# Minibinder variants against a Mycobacteroides abscessus oxidoreductase

The target was an SDR family NAD(P)-dependent oxidoreductase from Mycobacteroides abscessus.

Target sequence: MRVNPSEPRLVVVTGAGSGIGRATAMRFAKRGAHVVVTDLDLDTAIETVDLILAMGRNASAVQLDVTDPAHWADVARYVSIEYGVPDVLVNNAGIALGGPFLKLTPADWDRLL

Starting binder sequence: DDDDEDEELEREARFIRLLAQARAKLAKEEDPDSSKRVLIPLTFGKGGLKVVPPLPRNQLDKFKERFEDMAEDPDFAPSAEAALAAIDAAQ

Modelled complex:
Amino acid sequence: MRVNPSEPRLVVVTGAGSGIGRATAMRFAKRGAHVVVTDLDLDTAIETVDLILAMGRNASAVQLDVTDPAHWADVARYVSIEYGVPDVLVNNAGIALGGPFLKLTPADWDRLL
Amino acid sequence: DDDDEDEELEREARFIRLLAQARAKLAKEEDPDSSKRVLIPLTFGKGGLKVVPPLPRNQLDKFKERFEDMAEDPDFAPSAEAALAAIDAAQ
């Protein structure tokens, strides 16, 4: 019987253009997850993605103002269409991550907004 | 008004879905070298959300062919032409 540990495959990290958020995004990428790197400053999000790509891993950058509900709706829609439902949302930019946000369905994305 | 906005969002969603399908299909055909990707800036949604997905460098010609085909469809032409320009600028 194969043991299939719960390894996240798609992770969204807010505030991931620098600091702790960047380090978190890179840790998930090292574990093989596709990381959606978001930051208010798109240039720093791109820098984090470049670092992940240099590791031979995969990531996308998204400009996100976490205080703007319309941005959250657009991010949820984009990620759902392009990649699917994230396994993990790390809201590093301003809100502590709660239990129901660790596994997201389309309905979970609607609740974030 | 709201009807025009909904139609644009639907076209953008269809474009992104076609791109995601192309990426998934091409990943099955090759073991992509993930250290060699090109970041292609796109916009999405009413607020102009800036998104930057990576495309495999060793498959850029296949993506260009896909975008050229999509550019023949009036529904996708603006998005496809923008993507082609982004690829050209990255090369």

All structures and binding changes described here were predicted by computer, not measured in the lab.

## Ser34Tyr + Phe44Asn + Lys50Gln + Val51Asp

Here Ser34Tyr + Phe44Asn + Lys50Gln + Val51Asp sharply lowered predicted binding, and the starting design remained the incumbent. Binder Phe44, on strand 1, had rested against target Arg77, Tyr78 and Ile81. On strand 2, Val51 had touched target Val62 and Tyr78, while Lys50 had paired its backbone with target Gln63. Loop residue Ser34 had no stable partner.

The variant could not be placed reliably. Putting Asn and a charged Asp against the nonpolar surface around target Tyr78 was a likely cause, though neither change was tested alone.

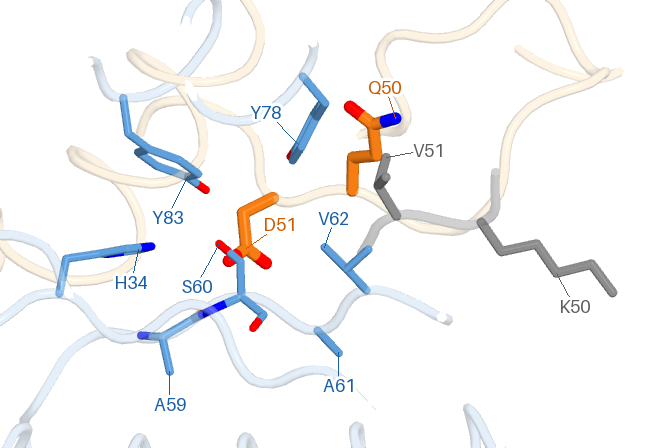
Lys50Gln and Val51Asp overlaid on the earlier pose, with old side chains gray, new ones orange and target residues, including Val62 and Tyr78, blue. Only one of the repeated predictions is pictured each time, with dashes for its possible hydrogen bonds; only those that persist from model to model count as bonds in the text.

## Glu12Gln

Predicted affinity increased following Glu12Gln, and the variant became the incumbent. Binder Glu12, on helix 1, had made no lasting contact, whereas Gln12 grazed target Asp74. So light a touch suggested that the benefit came from removing a negative charge near an acidic residue while keeping a polar side chain of similar size.

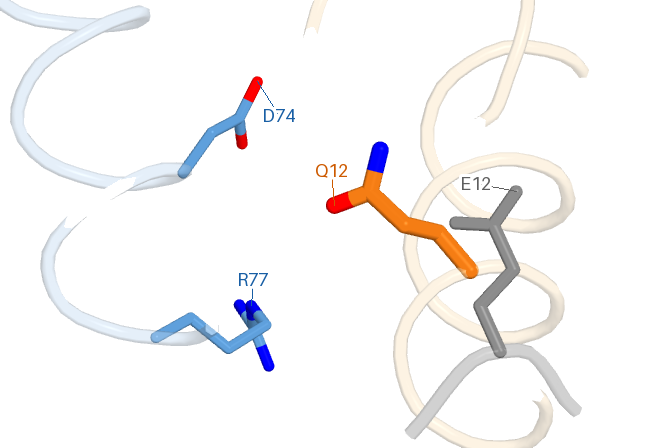
Glu12Gln with target Asp74 and Arg77.

## Ile16Met + Leu19Asp + Leu39Phe + Val51Ile

The Ile16Met + Leu19Asp + Leu39Phe + Val51Ile variant was predicted to be a far weaker binder than the incumbent and was dropped. On binder helix 1, Ile16 had lain against target Tyr78 and Ile81, and Leu19 had brushed target Glu82. On the strands, Leu39 had met target Val49 and Leu53, and Val51 target Val62 and Tyr78.

No dependable pose emerged. Asp19 may have repelled target Glu82, or the larger Phe and Ile may have crowded snug sites, but the effects could not be separated.

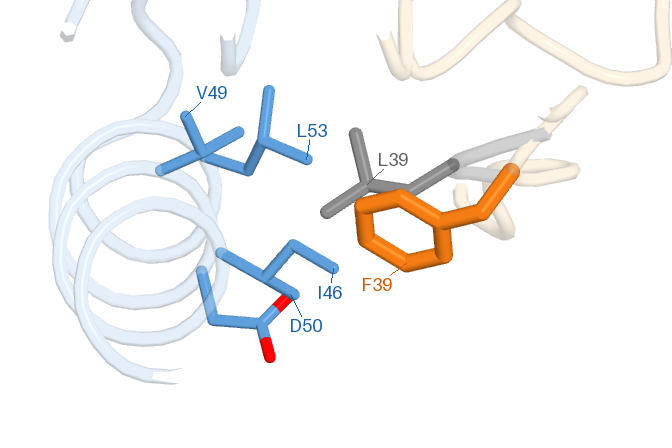
Leu39Phe with target Ile46, Val49, Asp50 and Leu53.

## Gln12Ile + Ser34Pro + Leu49Pro + Val52Leu

Gln12Ile + Ser34Pro + Leu49Pro + Val52Leu greatly lowered modelled binding, so the incumbent stayed. In that design, binder Gln12 had grazed target Asp74, and Ser34 had hydrogen-bonded to the backbone of target Gly56. On strand 2, Leu49 had contacted target Asp74 and Val75, while Val52 had met target Leu42 and Ile46 and paired its backbone with Ala61.

The variant's placement was uncertain. Proline lacks a backbone NH and fits poorly within strands, so Pro49 may have distorted the edge that paired with the target, although the other changes could also have contributed.

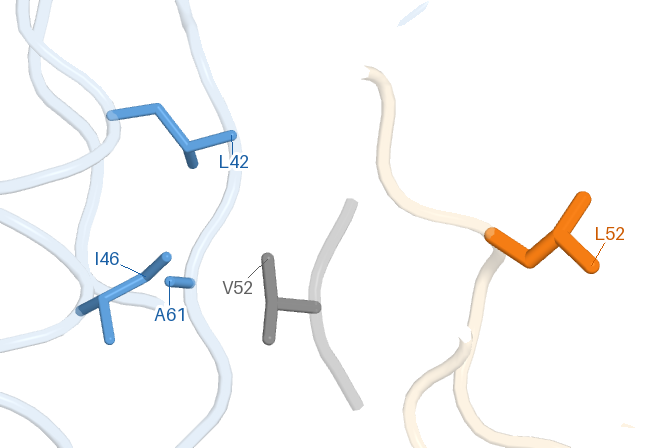
Val52Leu overlaid on the earlier pose, with target Leu42, Ile46 and Ala61.

## Pro54Gln

Following Pro54Gln, computed affinity fell far below the incumbent's, and the change was discarded. Binder Pro54, on strand 2, had sat against Ala59 and Ser60 of the target's strand. With Gln there, no convincing complex formed. The compact, rigid ring probably both fitted against these small residues and held the binder's backbone in shape, which a flexible polar chain would do poorly.

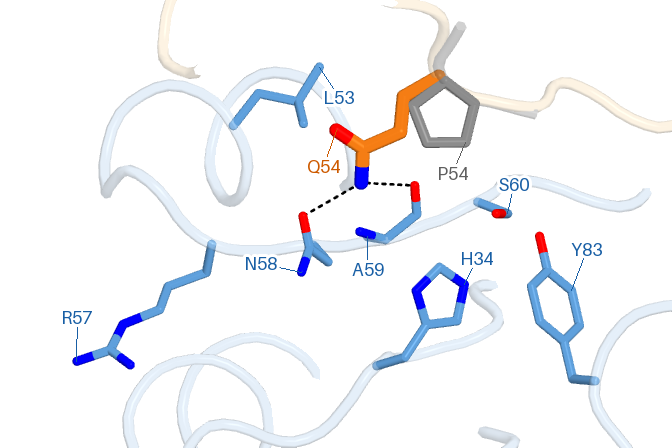
Pro54Gln with nearby target residues, including Leu53, Ala59 and Ser60.

## Gly47Arg

The Gly47Arg variant was predicted to bind about as well as the incumbent, which was retained. Binder Gly47, in a loop, had no regular partner. Arg47 reached target Ala70 and formed a salt bridge with Asp74, and binder Ile16 gained contact with target Glu82. The cost of ordering a long, exposed side chain may have offset these additions.

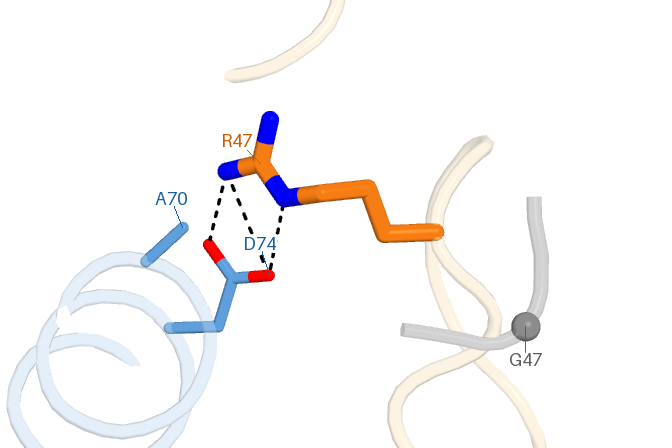
Gly47Arg with target Ala70 and Asp74, the old binder overlaid on the new pose.

## Leu9Asp + Gly47Arg + Pro53Ile + Phe63Met

Here Leu9Asp + Gly47Arg + Pro53Ile + Phe63Met raised predicted binding, and all four changes passed into the new incumbent. On binder helix 1, Leu9 had only skimmed target Asp74. Asp9 formed a salt bridge with target Arg77, though it lay near the like-charged Asp74. Binder Arg47 did the reverse, bridging to Asp74 while lying near Arg77.

On strand 2, Ile53 touched target Ser60, Tyr78 and Tyr83 as lightly as Pro had, and binder Val52 lost its packing against target Ala61. Position 63, on helix 2, stayed off the interface. Matching both charges of the target's Asp74 and Arg77 was a plausible source of the gain, but no single change could be credited.

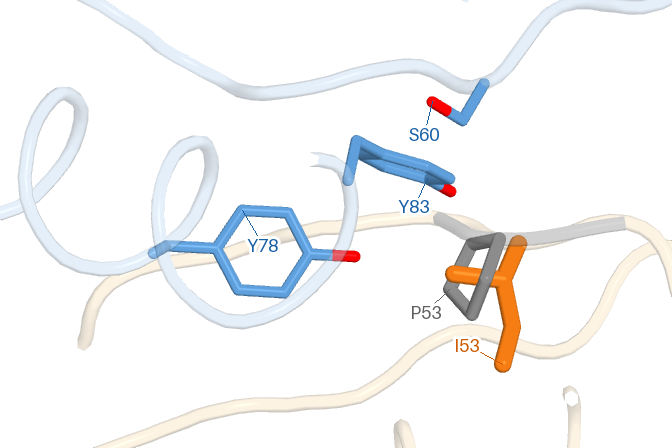
Pro53Ile with target Ser60, Tyr78 and Tyr83.

## Arg17Val

Expected affinity decreased steeply following Arg17Val, and the incumbent was kept. Both the old and new side chains at this helix 1 position contacted target Ile81, and binder Asp9 no longer lay near the like charge of target Asp74, so the contacts did not explain the loss. One possibility was that β-branched Val, a poor helix former, unsettled the helix.

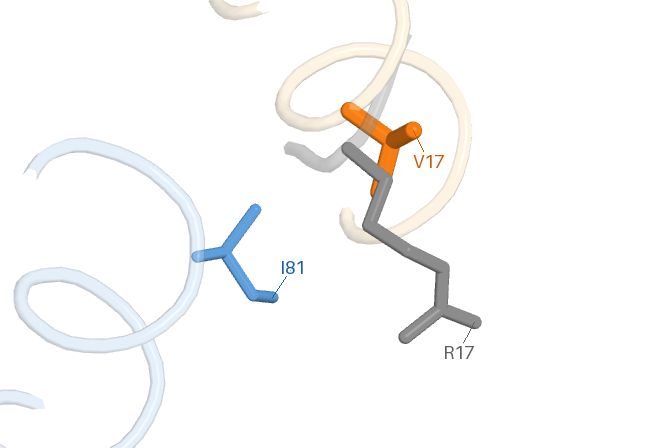
Arg17Val with target Ile81.

## Asp1Gly

The Asp1Gly variant was modelled as roughly equivalent to the incumbent and was not carried forward. Neither residue at the binder's N-terminus engaged the target, which probably explained the tolerance. Binder Asp9 again lost its proximity to target Asp74, with no evident benefit.

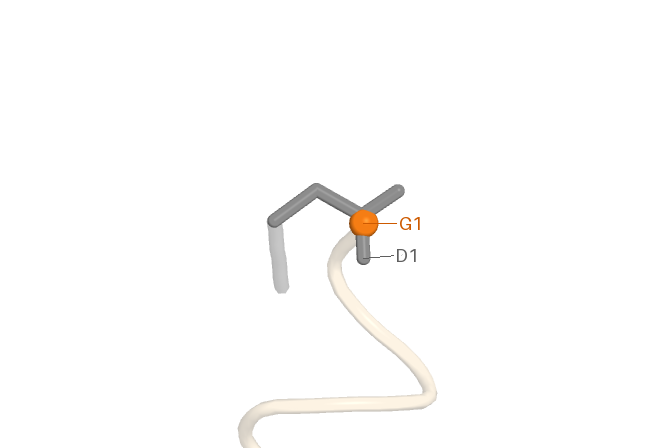
Asp1Gly, the old binder overlaid on the new pose, with no target residue close enough to draw.

## Arg47Gly + Leu49Asp + Lys50Ile + Val51Ile

Arg47Gly + Leu49Asp + Lys50Ile + Val51Ile lowered predicted binding by a wide margin, leaving the incumbent in place. Binder Arg47 had bridged to target Asp74, and Leu49 had leaned on target Asp74 and Tyr78. Further along strand 2, Lys50 had met target Leu42 and Gln63, and Val51 target Val62 and Tyr78.

The variant had no trustworthy pose. It removed two positive charges and added a negative one where Leu49 had faced target Asp74, so repulsion was a reasonable suspect, alongside altered strand packing.

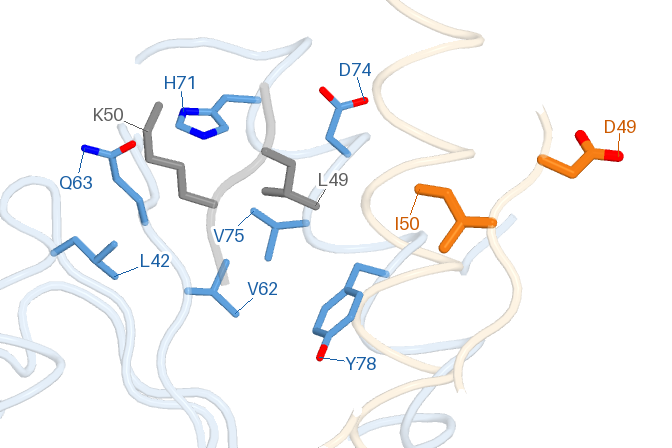
Leu49Asp and Lys50Ile overlaid on the earlier pose, with target residues including Leu42, Gln63, Asp74 and Tyr78.

## Ile16Arg

Computed affinity dropped heavily against the incumbent following Ile16Arg, and Ile was retained. Binder Ile16 had seated helix 1 on target Tyr78 and Ile81, whereas the variant could not be positioned with any certainty. This hydrophobic patch probably could not accommodate a long side chain whose charge is costly to bury.

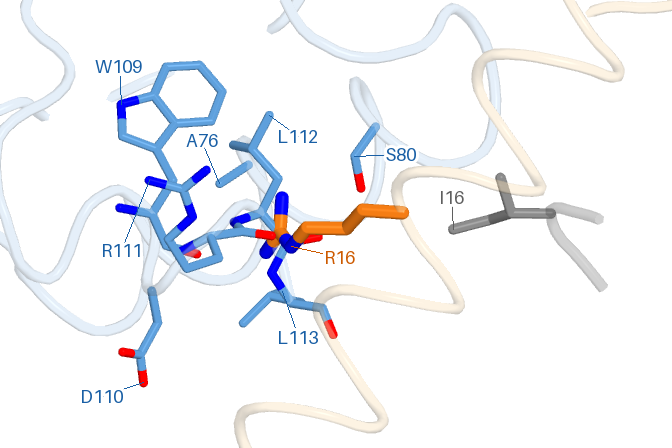
Ile16Arg overlaid on the earlier pose, with target residues including Ala76, Ser80 and Trp109.

## Lys50Trp

Set against the incumbent, the Lys50Trp variant was a much weaker predicted binder and was rejected. Binder Lys50 had lain along target Leu42 and Gln63, with a backbone hydrogen bond to the latter. Trp could in principle make the same bond, yet no reliable complex was found. Its bulky ring may not have fitted where the slender Lys chain had, forcing the strands apart.

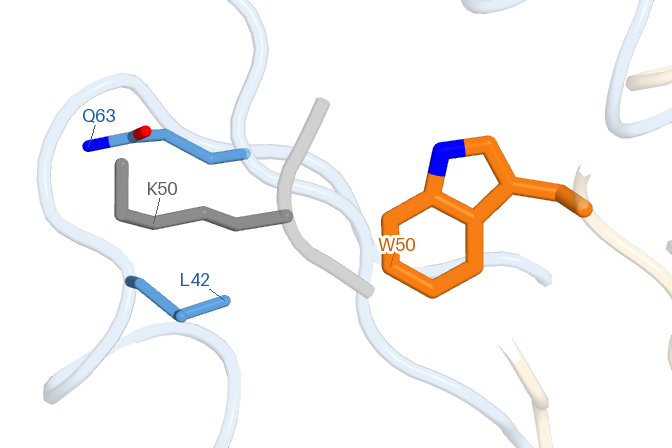
Lys50Trp overlaid on the earlier pose, with target Leu42 and Gln63.

## Arg23Met

Here Arg23Met strongly lowered modelled binding, and the incumbent stood. Binder Arg23, on helix 1, had formed a salt bridge with target Glu82 and a hydrogen bond to Tyr83. Met23 merely brushed Glu82. Losing those polar interactions was the likely cause, and a new hydrogen bond from binder Arg37 to target Asn58 did not compensate.

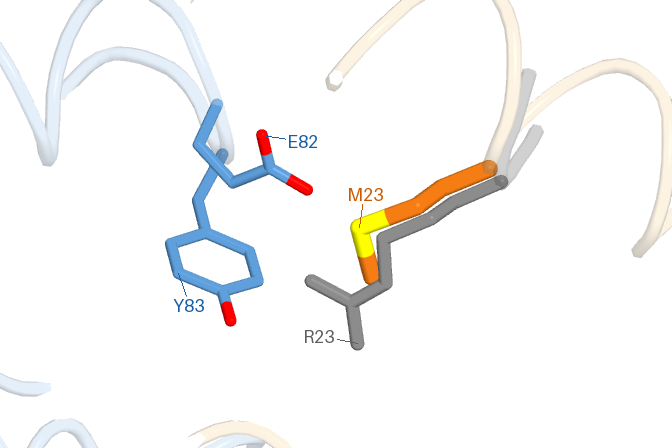
Arg23Met with target Glu82 and Tyr83.

## Phe44Ile

Predicted affinity rose following Phe44Ile, and this variant took over as the incumbent. On binder strand 1, Ile44 rested on target Tyr78 as Phe had, while binder Leu19 gained packing against target Glu82. An aromatic ring thus appeared unnecessary here. The smaller hydrophobic side chain, well suited to a strand, may have let helix 1 settle closer to the target.

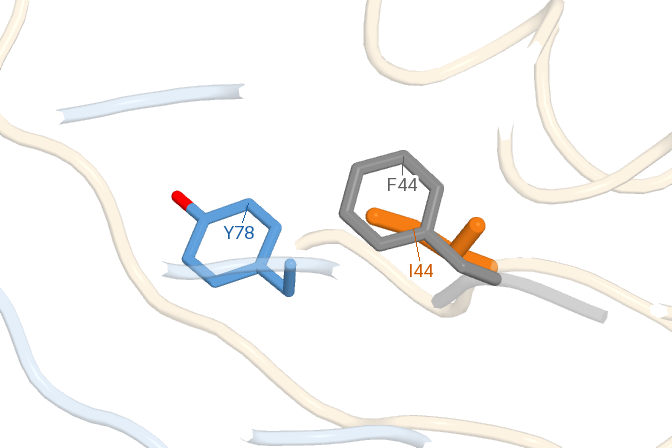
Phe44Ile with target Tyr78.

## Arg47Gly

The Arg47Gly variant was computed to be a weaker binder than the incumbent, so Arg47 stayed. The binder's loop lost its packing and salt bridge with target Asp74. Binder Gln12 also lost a hydrogen bond to target Arg77, and Lys50 its contact with target Leu42, although Leu49 gained contact with target Val75.

Adding Arg47 alone had earlier made little difference. Its value therefore seemed to depend on the later changes, perhaps on binder Asp9 balancing the nearby charge of target Arg77.

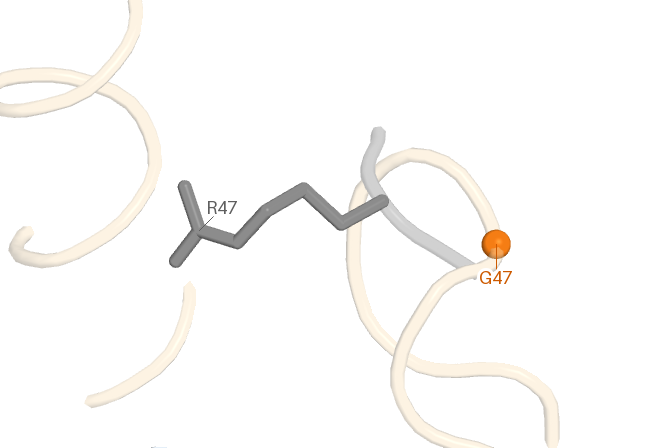
Arg47Gly, the old binder overlaid on the new pose, with no target residue near enough to show.

## Leu19Asn + Ala20His + Arg37Met + Val52Trp

Leu19Asn + Ala20His + Arg37Met + Val52Trp severely lowered predicted binding relative to the incumbent, and none of the changes was kept. Binder Leu19 and Ala20, on helix 1, had both contacted target Glu82, and Arg37, on strand 1, had skimmed target Leu53 and Asn58. Binder Val52 had nestled among target Leu42, Ile46 and Ala61.

The variant's pose was unresolved. Trp may have overfilled the Val52 site and broken its backbone pairing with target Ala61, though crowding by His20 was also possible.

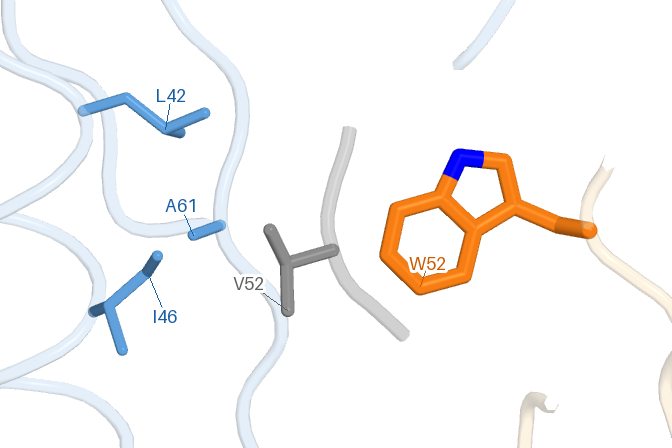
Val52Trp overlaid on the earlier pose, with target Leu42, Ile46 and Ala61.

## Ile44Pro

Modelled affinity decreased following Ile44Pro, and the incumbent was unchanged. Unlike Ile, binder Pro44 did not hold contact with target Tyr78, and binder Arg47 lost its packing against target Asp74. Proline probably both withdrew a hydrophobic contact and bent strand 1 enough to shift the adjoining loop.

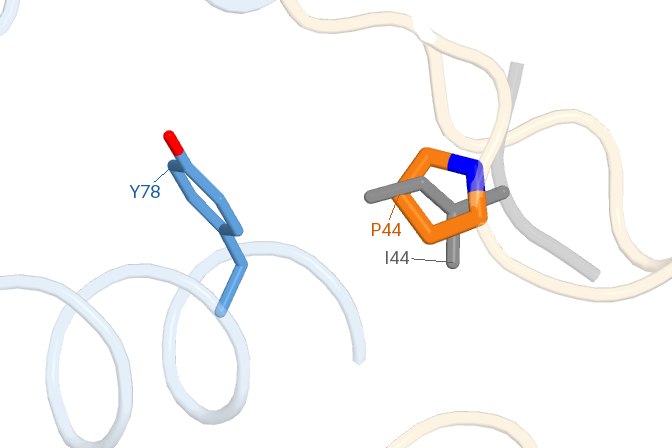
Ile44Pro with target Tyr78.

## Arg23Tyr

The Arg23Tyr variant was predicted to bind far more weakly than the incumbent and was set aside. Binder Arg23 had lain against target Glu82, forming a salt bridge with it and a hydrogen bond to Tyr83. Tyr23 made only glancing contact with either, while binder Leu49 picked up target Val75. Together with the Met result, this suggested that the site needed Arg's charge and reach, which neither bulk nor a hydroxyl could replace.

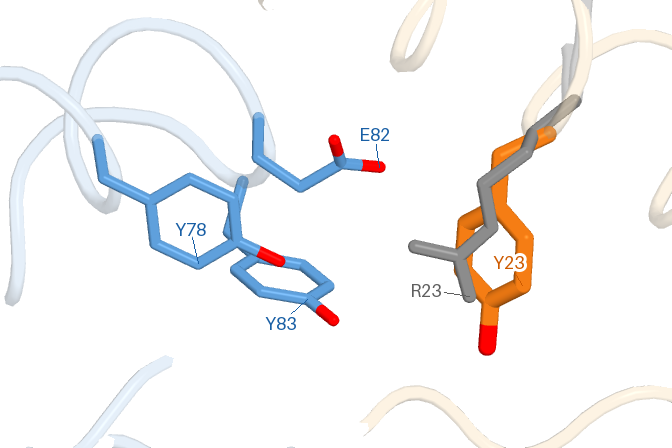
Arg23Tyr with target Tyr78, Glu82 and Tyr83.

## Ala13Gln + Ile44Arg + Val52Tyr + Pro54Val

Here Ala13Gln + Ile44Arg + Val52Tyr + Pro54Val greatly lowered computed binding, and the incumbent remained. Binder Ala13, on helix 1, had lightly touched target Arg77 and Ile81, and Ile44 had met target Tyr78. On strand 2, Val52 had contacted target Leu42, Ile46 and Ala61, and Pro54 target Leu53, Ala59 and Ser60.

No credible pose was obtained. A charge at hydrophobic position 44, a large ring at 52 and the loss of the rigid Pro54 were all plausible causes, but this variant did not distinguish them.

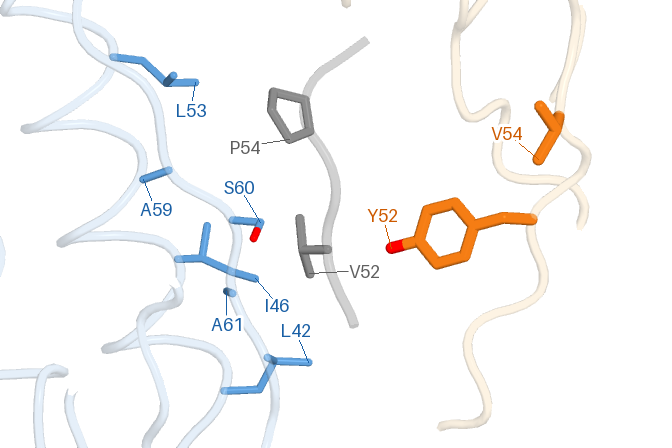
Val52Tyr and Pro54Val overlaid on the earlier pose, with target Leu42, Ile46, Leu53, Ala59, Ser60 and Ala61.

## Leu9Asp + Glu12Gln + Phe44Ile + Gly47Arg + Pro53Ile + Phe63Met

The best design overall was the incumbent established by Phe44Ile, which carried these six changes. It was predicted to bind far better than the starting design, and its interface was modelled with confidence.

Final binder sequence: DDDDEDEEDERQARFIRLLAQARAKLAKEEDPDSSKRVLIPLTIGKRGLKVVIPLPRNQLDKMKERFEDMAEDPDFAPSAEAALAAIDAAQ

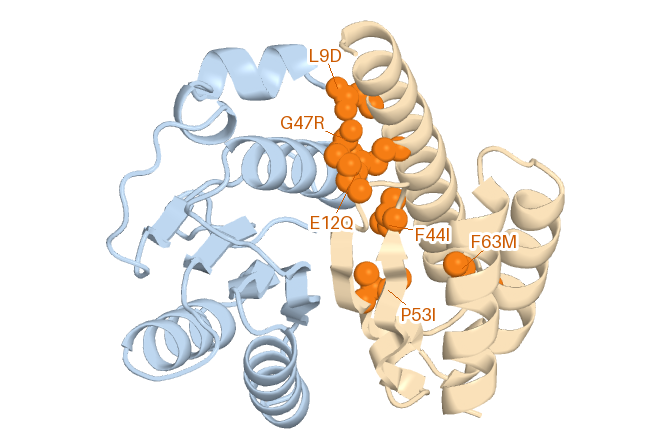
The whole final complex, with the target pale blue, the binder pale orange and side chains that differ from the start as orange spheres.

## What the predictions favored

The predictions favored a binder strand paired with the target's strand, through backbone hydrogen bonds from binder Lys50 and Val52 to target Gln63 and Ala61. Slender Lys suited position 50 and rigid Pro suited 54. Modest hydrophobic residues at binder positions 39, 49, 51 and 52 covered the surrounding surface, though these were only ever changed in combination.

Around target Tyr78 and Ile81, the preference was for nonpolar side chains, with Ile at binder position 16 and Ile ahead of Phe at 44. At the edges of that patch, complementary charge was favored. Binder Arg23 served target Glu82 and Tyr83, while binder Asp9, neutral Gln12 and Arg47 served target Asp74 and Arg77, although Asp9 was never tested alone. Binder Arg17 was also much preferred to Val, for reasons its contacts did not reveal.

Single changes argued against a long charged residue at binder position 16, an uncharged one at 23, Pro at 44, a bulky ring at 50, Gln at 54 and, in the final setting, Gly at 47. Less directly, the combined variants argued against acidic residues at 19, 49 or 51, polar or charged residues at 44, Pro at 49 and larger side chains at 52.